Designing a minibinder against a MarR-type helix-turn-helix protein

Our target is an HTH marR-type domain-containing protein from Myxococcota, possibly just one domain of it: MSSRPDAAESLGPALAFLERLWALNHALEQLSGQMAKRLGVTAQQRLIIRCVGKFPGVPAGQLASLLHLDPGTISASLARLEAKGLIERKRDQKDQRRTWLGLTDAGRALDCSTPGTVECAVEALLAGTHVSDIEATARVLSSLRAHLEQQLEP

Our starting binder has 70 residues: SMSEEAQKLYDTVASAVEAGGLSLDELDKLMMKAFAPMSEEDAKEFLARFEREFPDAFRDWYNDYFGYDQ

The two are predicted to dock like this:
């Protein structure tokens, strides 16, 4: 009997691509859960800490836009980080309709390269990958995001 | 839909808004206390419901929290 075809090949290109996306998402979720248990923060919460550390005084709305997070997600994440004493909010003295973010001392202690994180895995990948492949991948991911957004109804 | 815990937190905030007289700072404190124990999925549903049921309060809180940028 002839050998069976590779399961990925029999899915066709669109479904094969989706299978890879689902596998990637699963790996992210697993590592984020492990981070939450070990470090006390999820992958997303750590990314927020790292962004606030890189851009001290970043307005919360700008952070939400930068991370492509909807209001509920970013609000829940910020509230949890604030409750843990890792970030703080202050109303802008010049425009009281603005709130800006900073790290507390405890938050700054987490604002560093850390093993066992999604960031660490991404750094390892980038160090071993040609710049042209990185750039092509970024373009494809950006294009996929745009196509998905076009399918969203108002 | 929201978990039972998130629904209790929603009812607490909703009751306070319905009672009236709540300052924006008081609303913010209630919202932050509600969000601290929530999953991200529950928080999304919470805000969607809050926007539907209390659109003026939601708009004031959201703009204060995230800014009035264009």
């Amino acid at each position: 009997m002839s050998s069976r075809p590779d399961a990925a090949e029999s899915l066709g290109p669109a479904l094969a691509f989706l299978e890879r996306l689902w596998a990637l998402n699963h790996a992210l979720e697993q590592l984020s859960g492990q981070m939450a248990k070990r470090l006390g923060v999820t992958a997303q919460q750590r990314l927020i800490i790292r962004c606030v550390g890189k851009f001290p005084g970043v307005p919360a709305g700008q952070l939400a836009s930068l991370l492509h997070l909807d209001p509920g997600t970013i609000s829940a994440s910020l509230a949890r980080l604030e409750a843990k004493g890792l970030i703080e909010r202050k109303r802008d003295q010049k425009d009281q309709r603005r709130t800006w973010l900073g790290l507390t001392d405890a938050g700054r202690a987490l604002d560093c390269s850390t093993p066992g994180t999604v960031e660490c895995a991404v750094e390892a990948l980038l160090a071993g990958t040609h710049v042209s492949d990185i750039e092509a991948t970024a373009r494809v991911l950006s294009s996929l995001r745009a196509h998905l957004e076009q399918q969203l109804e108002p | 839909s929201m978990s039972e815990e998130a629904q209790k937190l929603y009812d607490t905030v909703a009751s306070a808004v319905e009672a009236g007289g709540l300052s924006l700072d008081e609303l913010d404190k209630l919202m932050m206390k509600a969000f601290a124990p929530m999953s991200e999925e529950d928080a999304k549903e919470f805000l969607a419901r809050f926007e539907r049921e209390f659109p003026d309060a939601f708009r004031d809180w959201y703009n204060d929290y995230f800014g009035y940028d264009q």

The site centres on a target helix running from Pro71 through Ser75 and Ala79 to Glu82, with many small side chains on its surface. Nearby lie Ala60, Gly61 and the positive charges of Arg89 and Arg91. The binder meets this surface with its second, third and fourth helices. All the structures and binding effects we discuss are computed, and none is measured. Each step makes one or more swaps in the best design so far, which we call the incumbent.

Step 1. Judged against the starting design, D25E confers no real change in predicted binding. Asp25, in the binder's second helix, forms a salt bridge with the target's Arg91, while the longer glutamate finds no lasting partner. That bridge seems dispensable here. We keep the starting design.

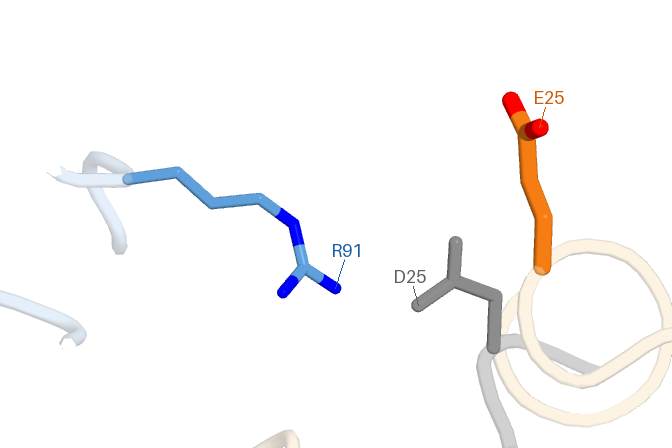
D25E beside the target's Arg91, with the old side chain gray, the new one orange and target residues blue. These views use one predicted model apiece and draw its polar contacts as dashes; a bond that most other predictions lack is treated as absent in the text.

Step 2. With E40H, the binder's modelled hold on the target tightens. Glu40, in the third helix, hydrogen-bonds to the target's Gln44 and Ser77 and rests against Thr73. Histidine gives up Gln44 but keeps the others, and the binder's Ala36 now meets target Ala79. Perhaps a largely neutral ring is easier to tuck in here than a carboxylate, which is costly to strip of water. This becomes the incumbent.

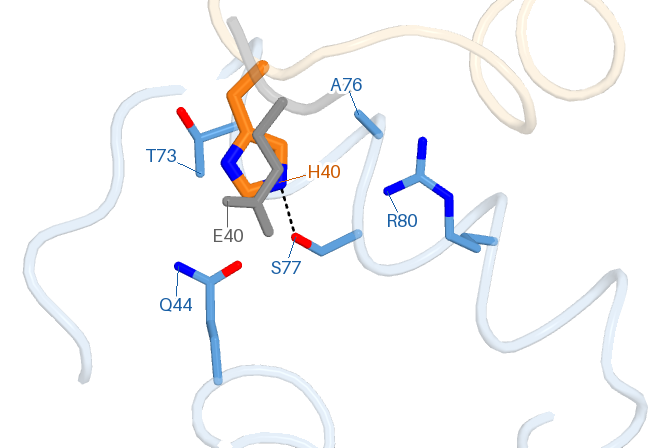
E40H among the target's Gln44, Thr73, Ser77 and Arg80.

Step 3. Now Y62F, and its predicted consequence for complex formation: a large loss. Both rings lie against the target's Pro71 from the binder's fourth helix, so the contacts do not explain it. The only chemical difference is the missing hydroxyl. The incumbent stays.

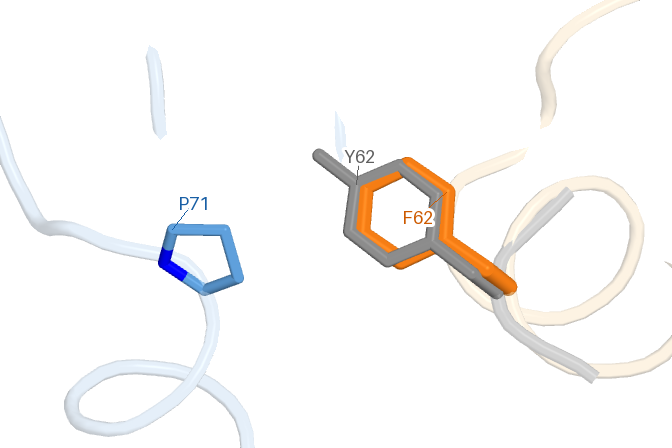
Y62F next to the target's Pro71.

Step 4. When D25N/M32F/A43Y/D64Q is introduced, predicted binding declines sharply, and the complex can no longer be placed reliably. Both binder aspartates that pair with the target's Arg91 lose their charge. Rings replace Met32, which lies on target Ala79 and Arg89, and Ala43, which lies on target Gly72. Crowding and lost charge are both plausible causes, and we cannot separate them. We discard the set.

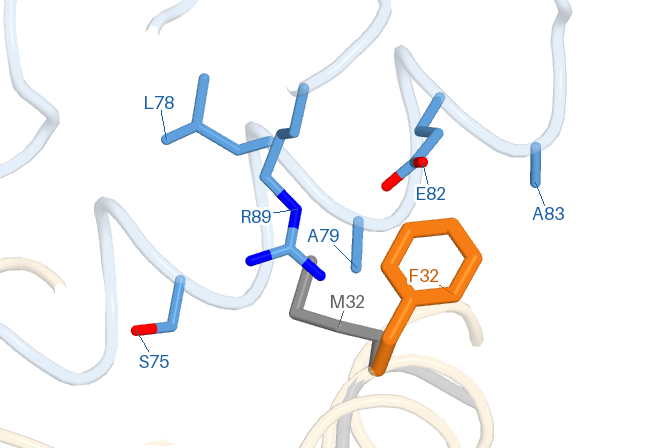
M32F, with the variant laid onto the earlier pose, near the target's Leu78, Ala79, Glu82 and Arg89.

Step 5. If F35D is engineered into the incumbent, the target is expected to find it a far looser partner, with no dependable docking. Phe35, in the binder's second helix, covers the target's Ser75. Aspartate probably fails to replace that broad nonpolar surface, and brings a charge to a sheltered spot. Phe35 stays.

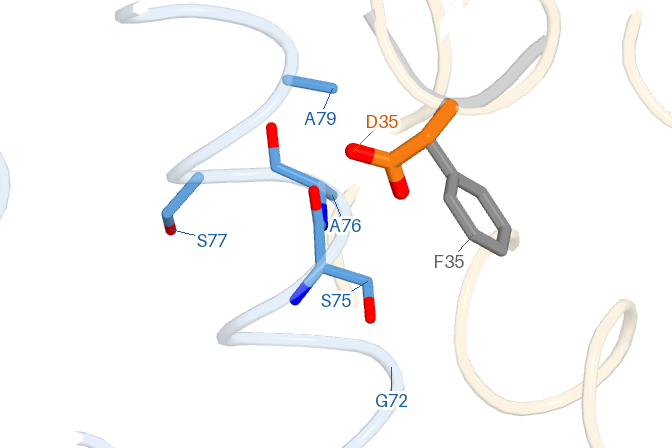
F35D, superimposed on the earlier pose, facing the target's Ser75, Ala76 and Ala79.

Step 6. Judged against the incumbent, D28W/A36D/D64N/G67V confers greatly diminished predicted binding, and no convincing complex emerges. The binder loses the charges that pair Asp28 with target Arg89 and Asp64 with target Arg91. Its Ala36, which touches target Ala79 and binds Arg80 through the backbone, turns acidic, and its loop residue Gly67, grazing target Pro59, gains a branched side chain. Any of these could be responsible, and none is kept.

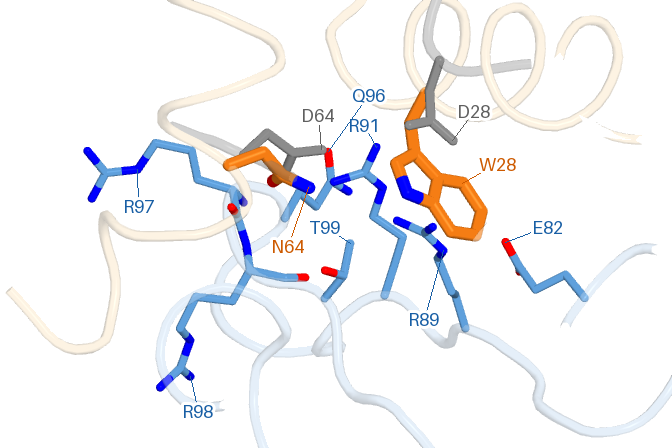
D28W and D64N near the target's Glu82, Arg89, Arg91 and Arg97.

Step 7. With D28Y/A43S/Y65W/F66Y, the modelled hold loosens. Tyr28 trades the salt bridge to the target's Arg89 for packing and a hydrogen bond to Glu82. Ser43 bonds to the backbone of target Gly72, Trp65 to target Ser75, and Tyr66 to the backbone of target Pro71. Meanwhile the binder's Met32 leaves target Arg89. New hydrogen bonds need not pay, since each must displace water, though we cannot single out a culprit. The incumbent stands.

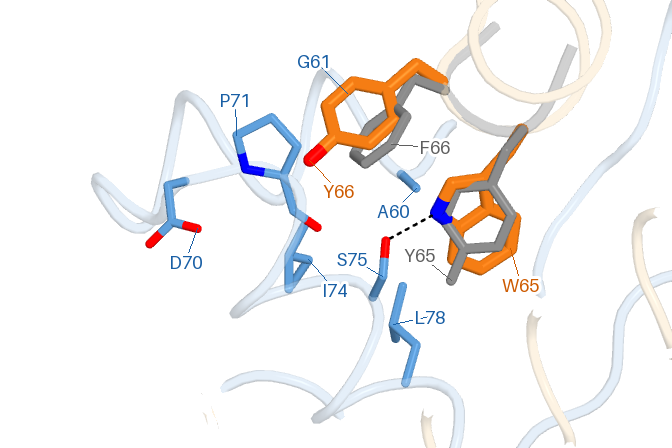
F66Y and Y65W among the target's Ala60, Gly61, Pro71, Ser75 and Leu78.

Step 8. Next comes Y65D, and its computed consequence: a large loss, with no trustworthy arrangement of the two chains. Tyr65, in the binder's fourth helix, spans the target's Ala60, Ser75, Leu78 and Arg89. A short carboxylate presumably cannot cover this partly nonpolar patch, even with an arginine nearby. We keep the tyrosine.

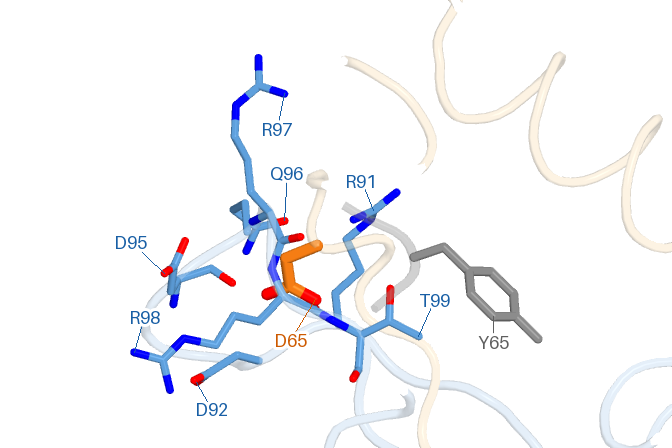
Y65D, laid onto the earlier pose, near the target's Arg91, Arg97, Arg98 and Thr99.

Step 9. When F66M is introduced, predicted binding improves. Phe66 lies against the target's Ala60, Gly61, Pro71 and Ile74. Methionine keeps the packing with Ala60 and Pro71, along with the backbone hydrogen bond to Gly61. Elsewhere, the binder's His40 now bonds to target Arg80 and its Asp64 pairs with target Arg97, while its Tyr65 leaves Ala60 and Leu78. A flexible, still nonpolar side chain may let the whole interface settle differently. This is our new incumbent.

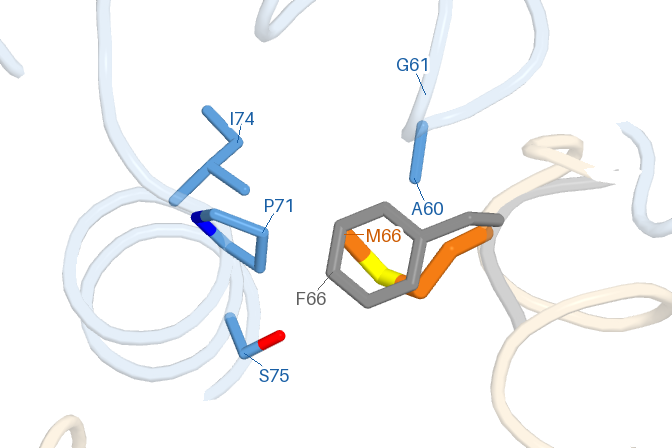
F66M beside the target's Ala60, Gly61, Pro71 and Ile74.

Step 10. If D25E/A36V/L47A/Y65Q is engineered in, the target is expected to find the binder an essentially unchanged partner. Glu25 again lets go of target Arg91, and Ala47 only grazes target Pro71, where leucine packed. Val36 extends to target Ala83. Gln65 exchanges the tyrosine's packing on target Arg89 and Thr99 for hydrogen bonds to Arg89 and Arg91. Gains and losses may cancel, but in this company position 65 manages without a ring. We stay with the incumbent.

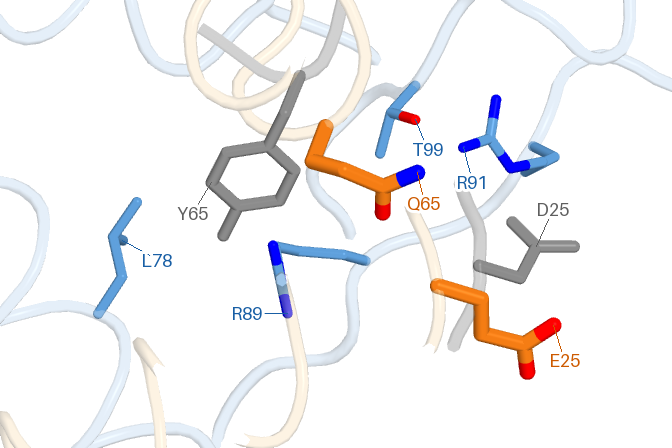
Y65Q and D25E near the target's Leu78, Arg89, Arg91 and Thr99.

Step 11. Judged against the incumbent, L47Q confers diminished predicted binding. Leu47, in the binder's third helix, rests on the target's Pro71, whereas glutamine leaves it and hydrogen-bonds to Ser75. In this setting, the polar bond apparently does not repay the lost packing. The swap is set aside.

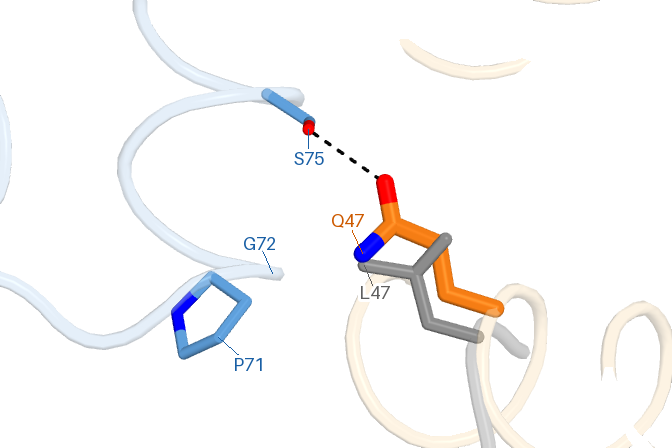
L47Q facing the target's Pro71, Gly72 and Ser75.

Step 12. With D64E, the modelled hold loosens greatly. Asp64 both touches and pairs with the target's Arg97. Glutamate still touches it, but moves the salt bridge to Arg91. The binder's His40 also loses target Arg80, and its Tyr68 loses target Gly61. The charge is the same, so the extra reach may be shifting how this particular design sits. The incumbent remains.

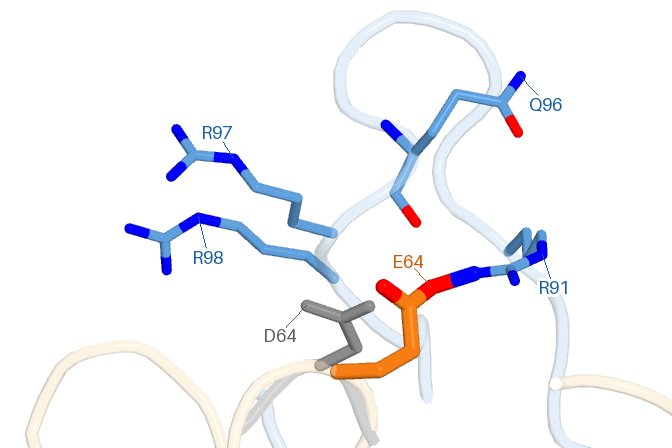
D64E among the target's Arg91, Arg97 and Arg98.

Step 13. Here is Y65A, and its predicted consequence: a large loss. Tyrosine leans on the target's Arg89 and Thr99, while alanine scarcely reaches Arg89. The binder's Asp25 and Asp64 lose their packing against target arginines, and its His40 again loses target Arg80. A methyl group seems too small to support this side of the interface. We drop the swap.

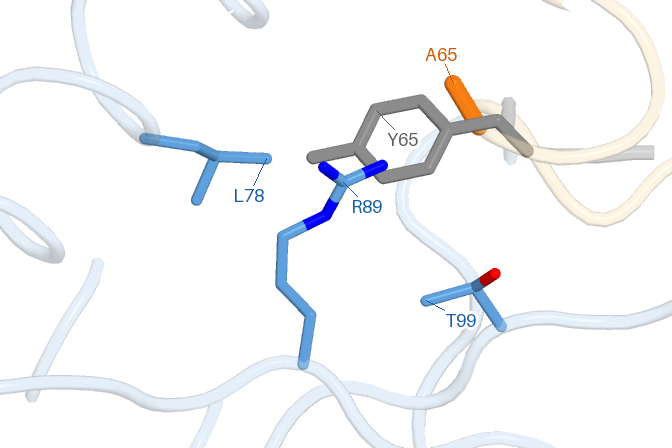
Y65A near the target's Leu78, Arg89 and Thr99.

Step 14. When M66R is introduced, computed binding declines steeply, leaving no reliable complex. Met66 sits against the target's Ala60 and Pro71. Arginine is flexible too, but its charge probably suits neither those nonpolar neighbours nor an already arginine-rich site. Methionine stays.

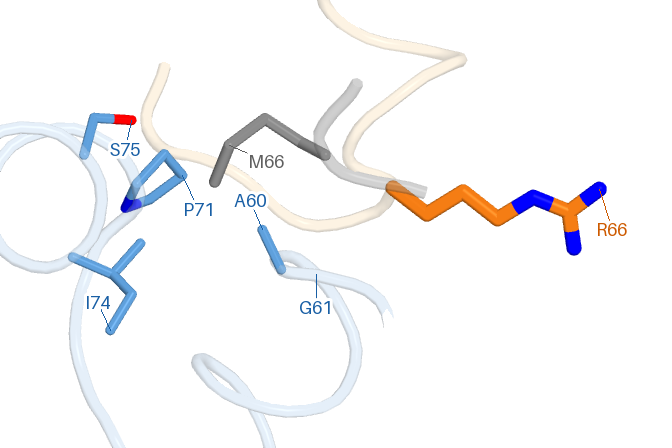
M66R, overlaid on the earlier pose, beside the target's Ala60, Gly61 and Pro71.

Step 15. If M32W is engineered in, the target is predicted to find the binder a much looser partner. Tryptophan keeps the methionine's contacts with target Ala79 and Arg89, and adds Leu78, Glu82 and Ile87. Yet the binder's His40 loses target Arg80, and its Asp25 no longer packs against target Arg91. The bulky ring may wedge the partners out of position, so touching more is not necessarily fitting better. We keep Met32.

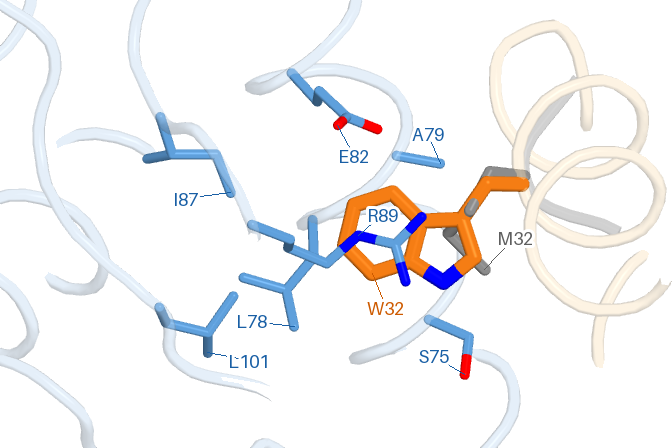
M32W against the target's Leu78, Ala79, Glu82, Ile87 and Arg89.

Step 16. Judged against the incumbent, F35Y confers greatly diminished predicted binding, with no credible docking. We have merely added a hydroxyl to the ring covering the target's Ser75. Together with the aspartate result, this suggests a snug place that does not welcome polar groups. Phe35 stays again.

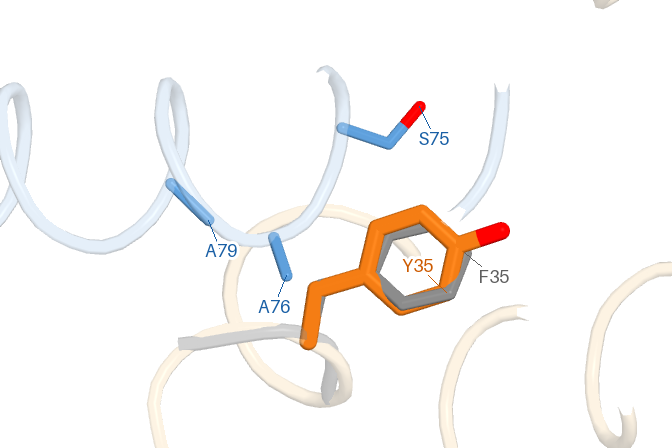
F35Y, laid onto the earlier pose, over the target's Ser75, Ala76 and Ala79.

Step 17. With L47Q/Y62S/D64E/Y65F, the modelled hold tightens. Gln47 now packs against the target's Pro71 and Gly72 as well as bonding to Ser75. Ser62 vacates Pro71 and just brushes target Trp100, Glu64 pairs with target Arg98, and Phe65 only skims target Arg89 and Trp100. The binder's Lys44 gains a salt bridge to target Asp70, and its Phe35 reaches target Ala76. Notice that L47Q and D64E each lowered predicted binding alone. Perhaps shrinking residue 62 makes room for a new arrangement, but no single swap can take the credit. The whole set joins the incumbent.

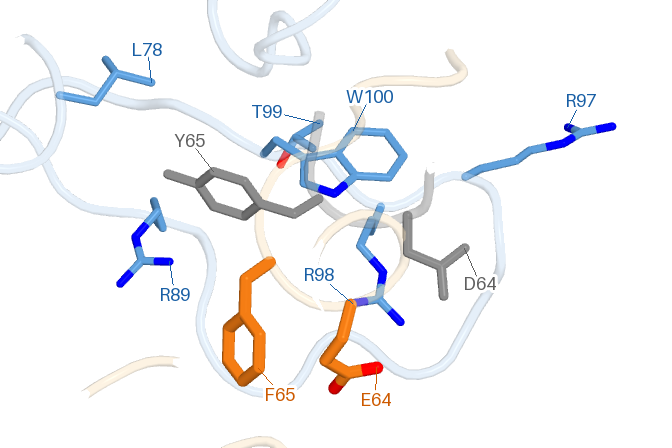
Y65F and D64E near the target's Arg89, Arg97, Arg98 and Trp100.

Step 18. Now D28E/A36M/P37A/F65L, and its computed consequence: a large loss, with the binder's position left uncertain. The set lengthens the acid paired with the target's Arg89 and enlarges the alanine lying on target Ala79. It also removes a rigid loop proline close to target Arg80, and the ring at binder position 65. We cannot apportion the damage, and we keep none of it.

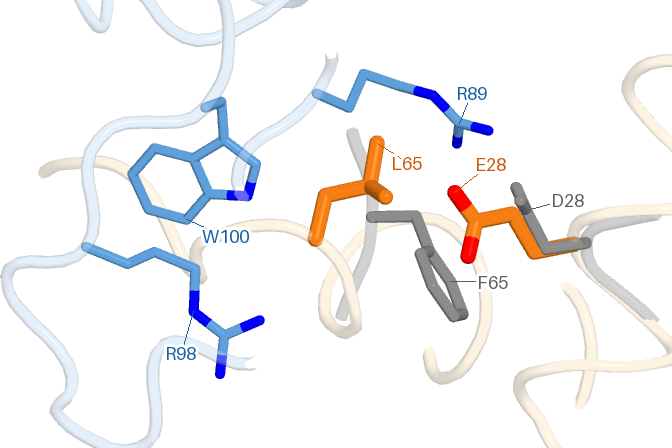
F65L and D28E, superimposed on the earlier pose, near the target's Arg89, Arg98 and Trp100.

Step 19. When Q47L is introduced, predicted binding declines sharply. Leucine still touches the target's Pro71, but loses Gly72 and the hydrogen bond to Ser75. The binder's Lys44 parts from target Asp70, and its Phe35 from target Ala76. So the residue preferred in step 11 is now disfavored, which suggests that the value of glutamine depends on its companion swaps. Gln47 stays.

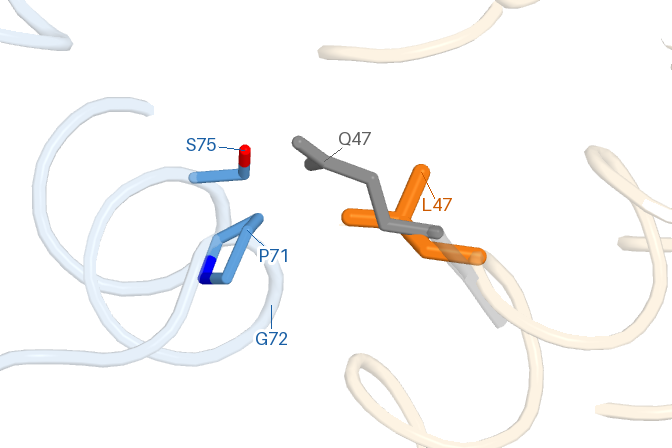
Q47L beside the target's Pro71, Gly72 and Ser75.

The best design overall comes from step 17. It carries E40H/L47Q/Y62S/D64E/Y65F/F66M, has a confidently modelled interface, and is predicted to bind far better than the start: SMSEEAQKLYDTVASAVEAGGLSLDELDKLMMKAFAPMSHEDAKEFQARFEREFPDAFRDWSNEFMGYDQ

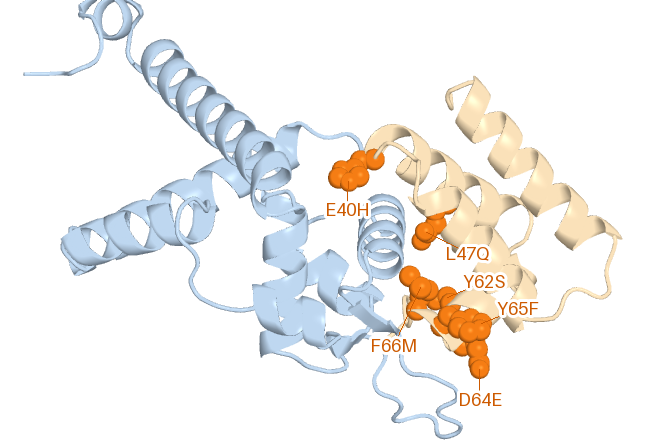
The whole final complex, with the target pale blue, the binder pale orange and the side chains that differ from the start as orange spheres.

So what does this target want? The predictions favor closely fitted nonpolar side chains along its helix from Ser75 to Ala79, supplied by the binder's Met32, Phe35 and Ala36. They favor histidine over glutamate at binder position 40, against target Thr73 and Arg80, and methionine at 66, against target Ala60. In the final model, the binder's tail also contributes: Gly67 bonds to the backbone of target Gly61, Tyr68 lies against Ala60, Gly61 and Pro71 while bonding to Ser75, and Gln70 rests on Pro59 and Trp100.

Around that core, the favored design matches charges, with binder Asp28 to target Arg89, Lys44 to Asp70, and Glu64 to Arg98. Its Gln47 both packs on target Pro71 and bonds to Ser75, but Gln47 and Glu64 are favored only as part of the set with Ser62 and Phe65.

The predictions argue against tryptophan at binder position 32, aspartate or tyrosine at 35, arginine at 66, and alanine or aspartate at 65. They also argue against phenylalanine at 62, at least as a lone swap from tyrosine. Above all, they favor judging each side chain among its neighbours, because the same residue can cost in one design and pay in another.